A Nanobody on a C-Methyltransferase Domain-Containing Protein

The nanobody covers a patch of helix and loop on its target, where polar side chains sit beside isoleucines, tyrosines and a proline. That target is a C-methyltransferase domain-containing protein from the Cyanobacteriota/Melainabacteria group, and the sequence shown may be only one domain of it. Structures and binding outcomes alike are computed, not measured.

Target sequence: MIKGIKMQYFEEFLKKINFEKQLKKMAKVYKNKKILIYGAGSFYEVLHSNYDLSCLNIIGISDKNKTAGNVQTLYGYPAIKPGDIKKINPDVILVGLPDPIYLIEALKIDYSGIKIAPLVNKDRIEFLREILKI
Starting nanobody: QVQLVESGGGLVQAGGSLRLSCAASGFTISSYYMHWYRQAPGKEREWVAAINGRIGYTHYADSVKGRFTISRDNAKNTVYLQMNSLKPEDTAVYYCNVYGTARLDPGAEYWGQGTQVTVSS

A model of the two together, with the target as the first chain:
Amino acid sequence: MIKGIKMQYFEEFLKKINFEKQLKKMAKVYKNKKILIYGAGSFYEVLHSNYDLSCLNIIGISDKNKTAGNVQTLYGYPAIKPGDIKKINPDVILVGLPDPIYLIEALKIDYSGIKIAPLVNKDRIEFLREILKI
Amino acid sequence: QVQLVESGGGLVQAGGSLRLSCAASGFTISSYYMHWYRQAPGKEREWVAAINGRIGYTHYADSVKGRFTISRDNAKNTVYLQMNSLKPEDTAVYYCNVYGTARLDPGAEYWGQGTQVTVSS
Repeated sequence: MIKGIKMQYFEEFLKKINFEKQLKKMAKVYKNKKILIYGAGSFYEVLHSNYDLSCLNIIGISDKNKTAGNVQTLYGYPAIKPGDIKKINPDVILVGLPDPIYLIEALKIDYSGIKIAPLVNKDRIEFLREILKI
Repeated sequence: QVQLVESGGGLVQAGGSLRLSCAASGFTISSYYMHWYRQAPGKEREWVAAINGRIGYTHYADSVKGRFTISRDNAKNTVYLQMNSLKPEDTAVYYCNVYGTARLDPGAEYWGQGTQVTVSS
């Protein structure tokens, strides 16, 4: 079975940045935090398929397009409409995009008072900056 | 081998209560979201409730909020659905479900065989 070039690129990127190591550190940093995943596209699909995210206390997943309408679950998590995120009141929103900067800034406006951070950091310096803000 | 076995269904009068169980084997429920679904004759399967096995965080469909309670016992590897104030429209086969992760055949869905709940008026 031949995977699409986009999926192979994401897999290689995640290995290059050693996402497994980031994930283990995030599990410690967010040990007692309720996490909502925002962004459920093809990059998140690669994350879900290749990494065991069960070490994170994920309480739901949201996506502007995929959690519209009557979708109740996505990737085995409760699907949360963007309009319901404040009711769920997660401690942290982790953005599941490969280049999340603009979405993070938009979400900070919409969900002020909730920590917004990347699920995947492109390098060690970015990762340390995010976890030291805590 | 992953297996989910539902039990506790039966016939009950409207306003009554039932407690369903889902015994899981082949994986540890504490690492997964566990779900209840139901399917009435001639209707699409409908999501009912979910519980995060690690922290016990719960979610409910609007149609059952305030009447149903999902819970789990990680030591028994079992999920429960306490159904109170039952209505005839709750009549359905109830299914337990888990969705695969990287450690459990990613993307696969596992279902039990279901347990019948019948609510008479």

Residues are numbered sequentially along each chain. In the starting design, the binder's CDR3 faces target residues H48 to D52, plus Y75 and G76. Its CDR2 lies along C55 to I59 and P78, its CDR1 reaches I59 and G76 to P78, and framework residues Y37 and W47 meet Q72 and T73. Each round mutates the baseline, the best design so far.

1. Problem: H59->F in CDR2 swaps a polar ring for an apolar one, and R103->K in CDR3 keeps a positive charge. What happens to binding?
Solution: Computed binding goes up, and the pair becomes the new baseline. H59 hydrogen-bonds to the backbone of target I59 and packs on P78; F59 gives up that bond and packs on P78, I80 and I88. K103 keeps the salt bridge with D52. An apolar ring probably suits this greasy patch, though the mutations are not separated.

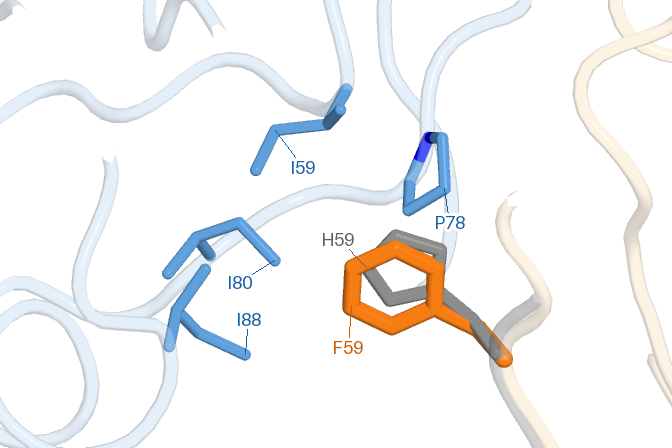
Close-up of H59->F, with the old side chain gray, the new one orange and target residues I59, P78, I80 and I88 blue. Dashes in these pictures mark polar contacts in a single prediction; the text follows the consensus of the predictions, so the two can differ.

2. Problem: R54->S shortens a charged CDR2 side chain, and Y99->F removes a hydroxyl in CDR3. Does the interface tolerate both?
Solution: Predicted affinity is far lower, so the baseline stays. R54 packs on C55 and hydrogen-bonds to N57, while Y99 packs on H48, Y75 and G76. The model no longer settles on a trustworthy pose, so the new contacts cannot be read. Serine cannot reach as far as arginine, which may contribute.

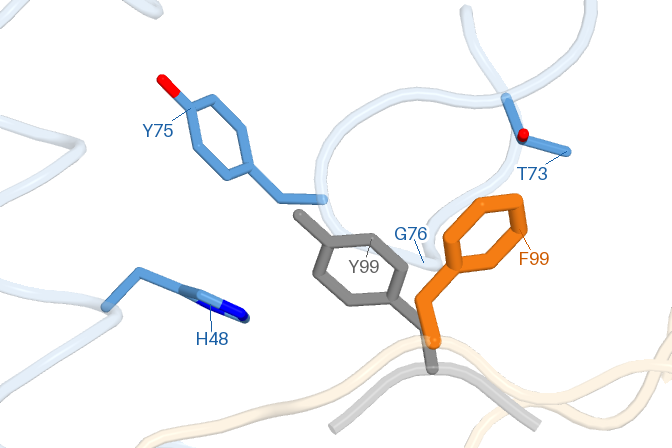
Close-up of Y99->F with target residues H48, T73, Y75 and G76.

3. Problem: S31->T adds a methyl group in CDR1, and G100->D puts an acidic side chain on a CDR3 glycine. How does the design fare?
Solution: Computed binding drops sharply, and the baseline is unchanged. S31 only grazes S54, whereas G100 hydrogen-bonds to H48 through its own backbone. With the mutations, the predicted placement becomes unreliable. Aspartate's added bulk and charge may be unwelcome where glycine has no side chain, but the pair hides which change matters.

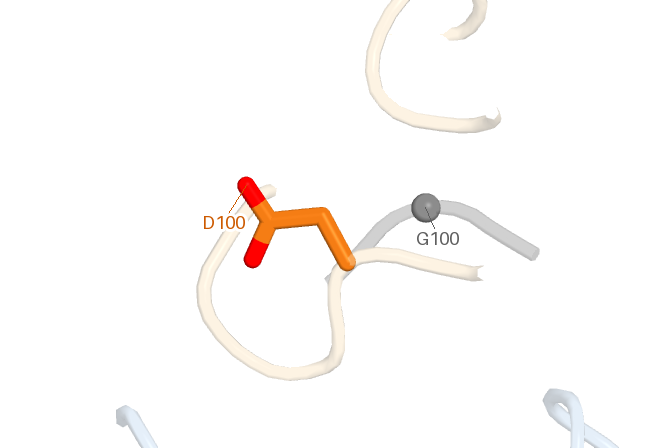
Close-up of G100->D, with no target residue close enough to be drawn.

4. Problem: S31->R in CDR1 and Y57->K in CDR2 both introduce positive charge. Is it welcome here?
Solution: Predicted affinity is much lower, and neither mutation is kept. S31 makes only slight contact with S54; Y57 packs on K34 and I59. No dependable pose emerges for the variant. Placing a lysine near the target's own K34 brings like charges together, a possible reason for part of the loss.

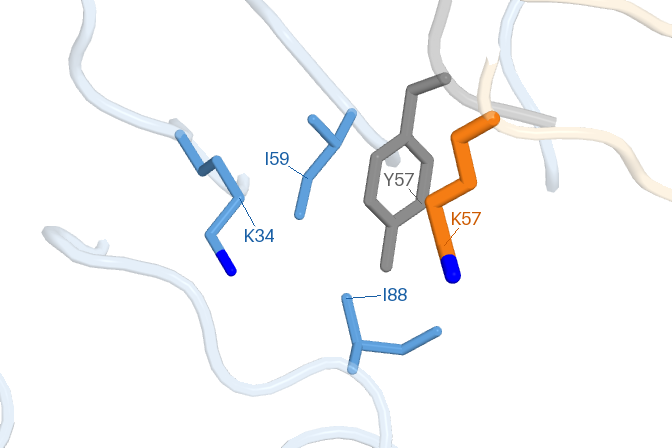
Close-up of Y57->K with target residues K34, I59 and I88.

5. Problem: Y33->K in CDR1 trades an aromatic ring for a charged chain, and F59->L in CDR2 trades one for a branched apolar chain. What follows?
Solution: Down goes computed binding, by a wide margin, and the baseline holds. Y33 hydrogen-bonds to the backbone of I59 and packs on I59, Y77 and P78; F59 packs on P78, I80 and I88. The variant's docking is too uncertain to show replacements for these contacts. Lysine's charge probably sits poorly in Y33's largely apolar surroundings, but leucine's share is unknown.

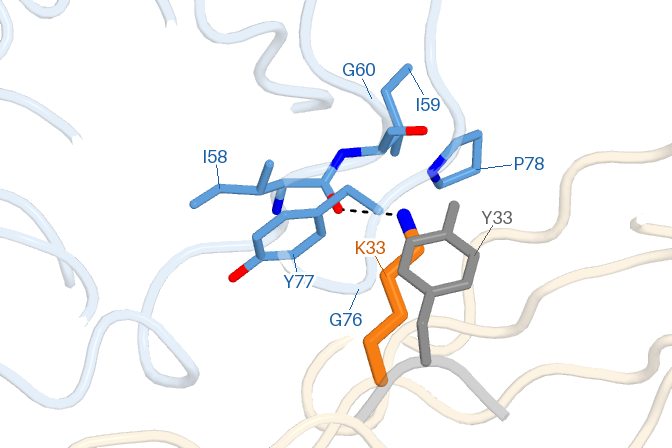
Close-up of Y33->K with target residues I58, I59, G60, G76, Y77 and P78.

6. Problem: Y57->K returns in CDR2, now beside F59->Y, which adds a hydroxyl to the ring. Does this partner change the picture?
Solution: Predicted affinity is again far lower, and the baseline remains. Y57's packing on K34 and I59, and F59's on P78, I80 and I88, have no confirmed successors because the model cannot place the variant reliably. Like charges at K57 and K34 may again contribute; the effect of Y59 cannot be isolated.

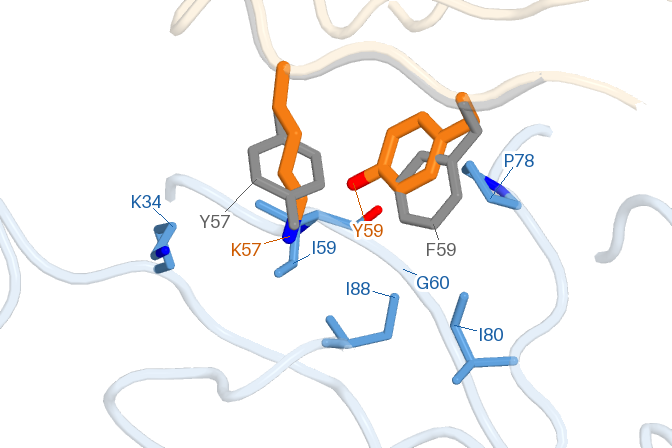
Close-up of F59->Y and Y57->K, laid onto the earlier design's pose, with target residues K34, I59, G60, P78, I80 and I88.

7. Problem: T101->N, alone, puts an amide side chain in CDR3. Does it help?
Solution: Computed binding goes up, and N101 joins the baseline. T101 packs on H48; N101 lightly touches H48, D52 and S54. Meanwhile H35 and W47 lose their packing on T73. The gain belongs to this mutation, but the contacts do not explain it.

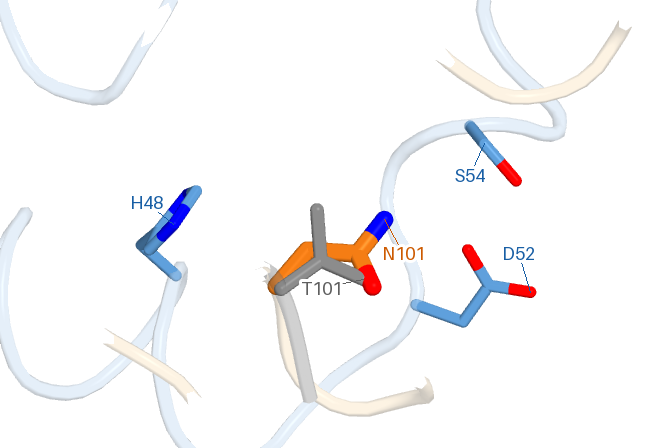
Close-up of T101->N with target residues H48, D52 and S54.

8. Problem: F59->H restores the original CDR2 histidine, and N101->S shortens the CDR3 side chain. Where does binding go?
Solution: It falls steeply in the prediction, so F59 and N101 stay. H59 regains its hydrogen bond to the backbone of I59 and keeps P78, but loses I80 and I88. S101 only brushes H48, though W47 packs on T73 again. Histidine's polarity may suit this apolar patch less well; serine may also contribute.

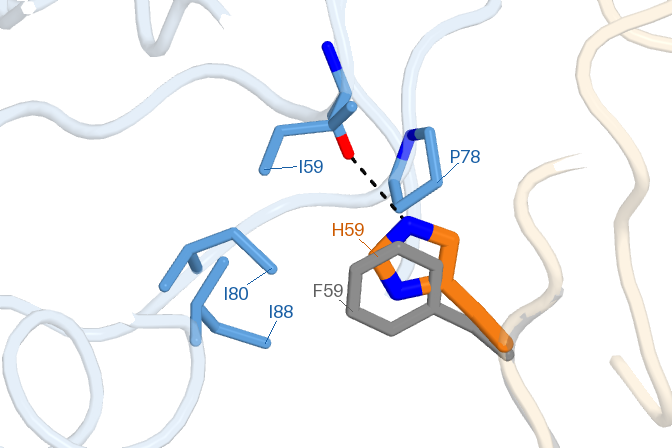
Close-up of F59->H with target residues I59, P78, I80 and I88.

9. Problem: Y33->L in CDR1 and Y57->N in CDR2 each remove an aromatic ring. Can the interface spare them?
Solution: Predicted affinity is far lower, and the baseline stands. Y33 bonds to the backbone of I59 and packs on I59, Y77 and P78, while Y57 packs on K34 and I59. What replaces those contacts is unclear, as the modelled pose is not credible. Losing two broad aromatic surfaces at once is a likely cost.

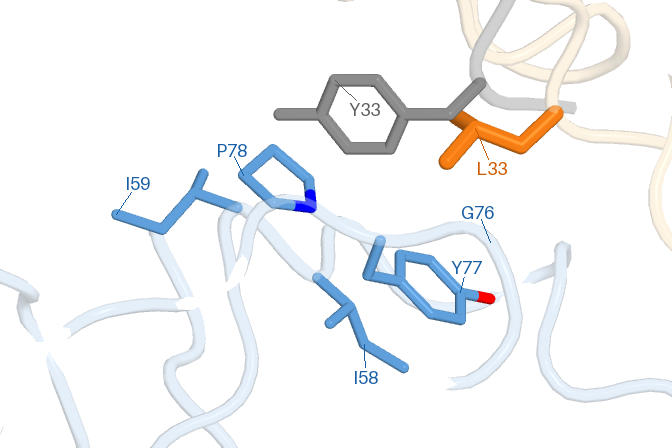
Close-up of Y33->L with target residues I58, I59, G76, Y77 and P78.

10. Problem: Y33->I places a branched apolar chain in CDR1, and N101->H puts a ring in CDR3. What is the result?
Solution: Computed binding falls heavily, and both mutations are dropped. I33 packs on G76 and Y77 but loses I59, P78 and the hydrogen bond to the backbone of I59. H101 packs on H48, and F59 gains I59. Isoleucine has no hydroxyl to keep Y33's bond, a plausible cause, though H101 may share the blame.

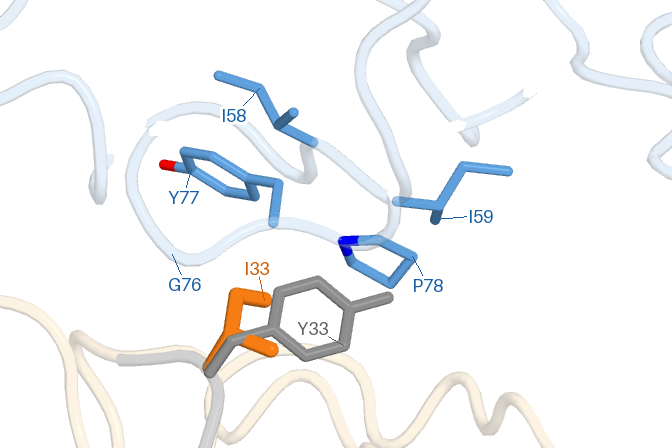
Close-up of Y33->I with target residues I58, I59, G76, Y77 and P78.

11. Problem: Y33->F removes only a hydroxyl in CDR1, while Y99->E replaces a CDR3 ring with an acid. How do they perform together?
Solution: Predicted affinity is lower, and the baseline survives. F33 still packs on I59, Y77 and P78 but loses the hydrogen bond to I59's backbone. E99 keeps Y75 and G76, gains a side-chain bond to the backbone of G76 and loses H48. H35 gains T73 and F59 gains I59. The missing hydroxyl may matter, but E99 could too.

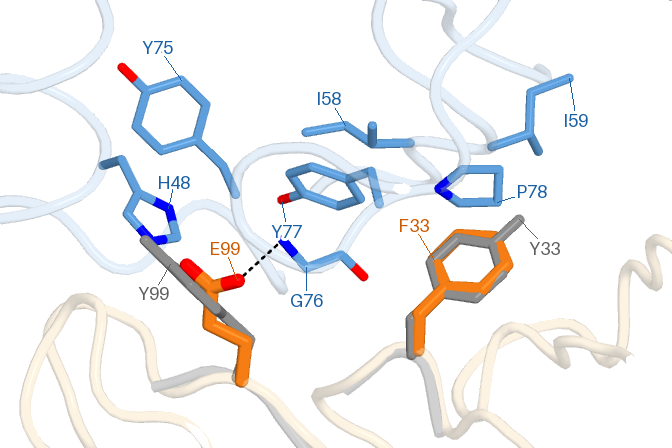
Close-up of Y33->F and Y99->E with target residues H48, I58, I59, Y75, G76, Y77 and P78.

12. Problem: S31->G strips a CDR1 side chain, and F59->V shrinks an apolar one in CDR2. Does less bulk pay?
Solution: Computed binding goes up, and G31 and V59 enter the baseline. G31 still barely meets S54; V59 packs on P78 alone. Y33 moves its hydrogen bond from the backbone of I59 to that of I58 and loses packing on I59, and Y57 loses K34. H35 and W47 regain T73. Valine does stay apolar, but these mixed contacts do not explain the gain or separate the mutations.

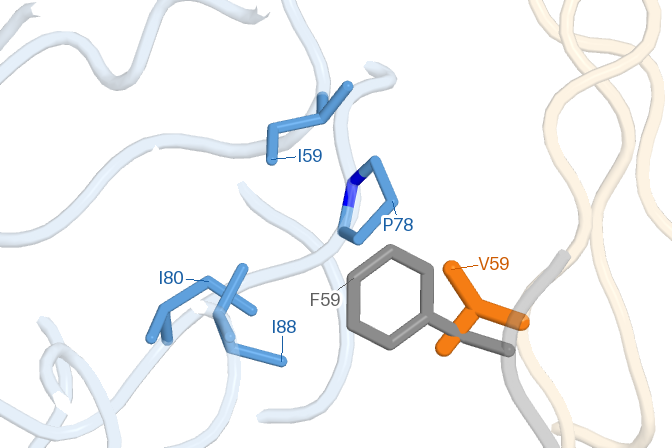
Close-up of F59->V with target residues I59, P78, I80 and I88.

13. Problem: Y33->F is back in CDR1, joined by A102->P, which stiffens CDR3. Does binding hold?
Solution: No, predicted affinity is lower and the baseline stays. F33 loses the bond to I58's backbone but packs on I59 as well as Y77 and P78. P102 packs more widely, on S49 to D52, yet loses A102's backbone-to-backbone bond with H48. R54 drops its bond to L56's backbone, while Y57 regains K34. Lost hydrogen bonds may outweigh the added packing.

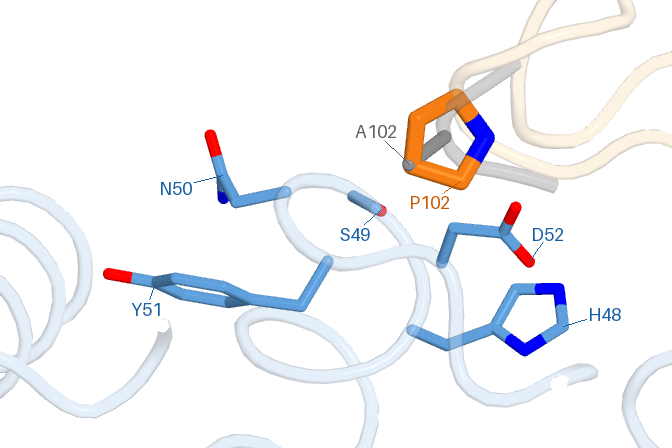
Close-up of A102->P with target residues H48, S49, N50, Y51 and D52.

14. Problem: G31->H adds a ring in CDR1, and K103->Y replaces a CDR3 charge with an aromatic. What changes?
Solution: Computed binding drops sharply, leaving G31 and K103 in place. H31 lightly touches D52 and S54, where G31 reaches only S54. Both K103 and Y103 pack on D52. Tyrosine lacks lysine's positive charge beside this acid, which may explain some of the loss; H31's part is unresolved.

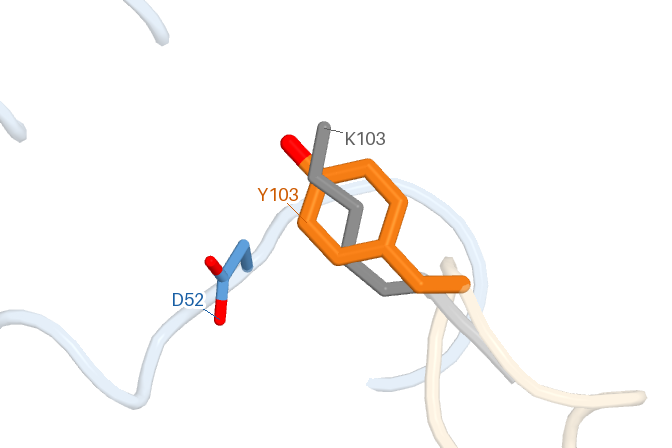
Close-up of K103->Y with target residue D52.

15. Problem: Y33->R brings a long charged chain to CDR1, and N101->T restores the original CDR3 threonine. Does the pair work?
Solution: Predicted affinity is far lower, so neither is adopted. Y33 bonds to I58's backbone and packs on Y77 and P78; N101 lightly touches H48 and D52. The variant yields no pose firm enough to compare. Arginine's charge is probably a poor substitute for an aromatic ring here, but T101 may contribute.

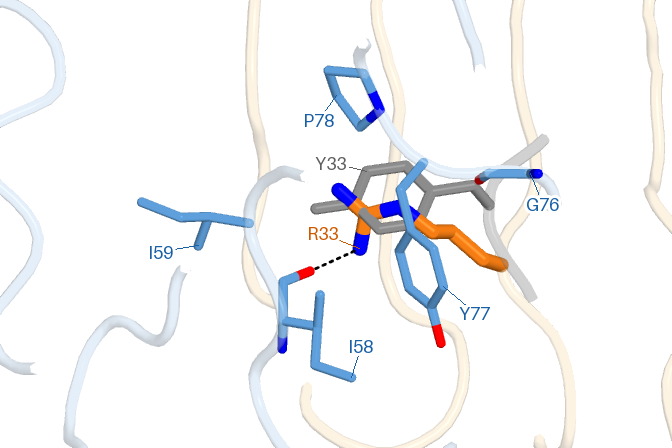
Close-up of Y33->R with target residues I58, I59, G76, Y77 and P78.

16. Problem: Y57->W, alone, exchanges one CDR2 aromatic for a larger one. Does size matter?
Solution: Computed binding is essentially unchanged, and Y57 remains in the baseline. Y57 packs on I59; W57 packs on I59 and K34. Both are broad aromatics, which may be why the swap is tolerated, and the extra packing brings no clear benefit.

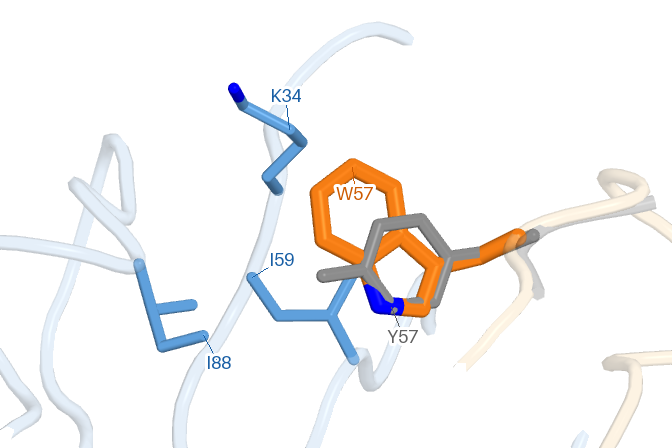
Close-up of Y57->W with target residues K34, I59 and I88.

17. Problem: V59->H puts histidine back in CDR2, and A102->R extends a small CDR3 side chain. What does the model predict?
Solution: Much lower affinity, so the baseline is kept. H59 packs on P78 and bonds to the backbone of I59. R102 packs on S49, N50 and Y51 and bonds to N50's backbone, but A102's backbone bond with H48 disappears. Y33 shifts from I58's backbone back to I59, Y57 regains K34, and T73 loses H35's packing and Y37's hydrogen bond. Histidine's polarity may again count against it, alongside any effect of R102.

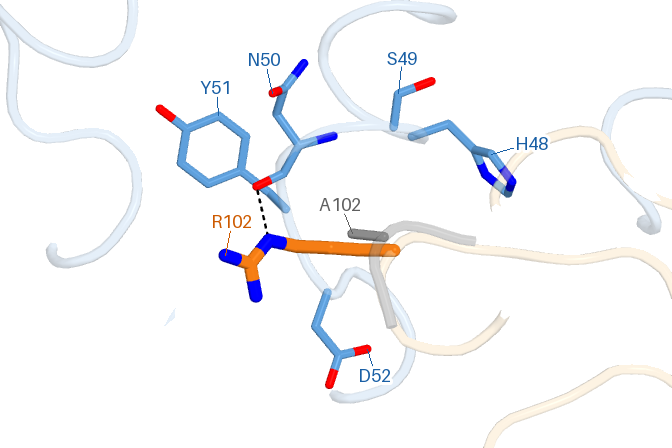
Close-up of A102->R with target residues H48, S49, N50, Y51 and D52.

18. Problem: I55->V, alone, trims a CDR2 side chain slightly. Is the difference felt?
Solution: Predicted affinity is lower, and I55 stays. I55 packs on N57, while V55 only skims it, and neighboring R54 loses its hydrogen bond to N57. Valine's smaller side chain probably fills this spot less well.

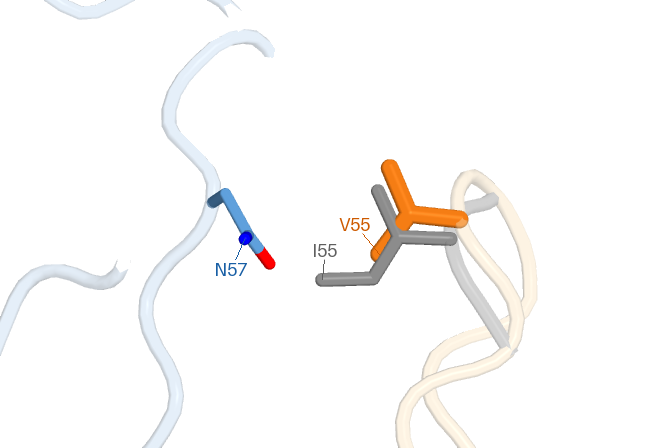
Close-up of I55->V with target residue N57.

The best design is therefore the baseline set in round 12, carrying G31, V59, N101 and K103. Its predicted affinity is far higher than the starting design's.

Final nanobody: QVQLVESGGGLVQAGGSLRLSCAASGFTISGYYMHWYRQAPGKEREWVAAINGRIGYTVYADSVKGRFTISRDNAKNTVYLQMNSLKPEDTAVYYCNVYGNAKLDPGAEYWGQGTQVTVSS

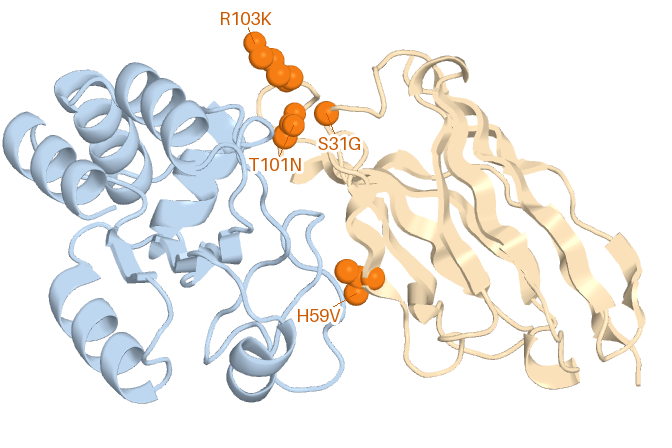
The whole final complex, with the target pale blue, the binder pale orange and the side chains that differ from the start as orange spheres.

What this target wants from a binder, as far as the predictions favor anything, is an aromatic-rich face with well-placed polar contacts. At 33, keep tyrosine: it combines packing near Y77 and P78 with a hydrogen bond to the target's backbone. Every replacement scores lower, with phenylalanine's losses less severe than those of charged or aliphatic residues, though always beside a second mutation. At 57, use a broad aromatic; tryptophan alone matches tyrosine, while lysine and asparagine appear only in losing pairs.

At 59, phenylalanine and then valine arrive in improved designs, and returning to histidine accompanies large losses. This favors an apolar side chain against P78, but leucine's failure beside Y33->K leaves the rule uncertain. At 55, isoleucine is preferred to valine, and at 101 asparagine to threonine, each shown by a single mutation.

Near D52, a positive side chain at 103 looks suitable. Small residues at 100 and 102 preserve backbone bonds to H48, so avoid bulk there. R54 and Y99 also appear worth keeping, and glycine is acceptable at 31, but paired mutations leave these lessons tentative.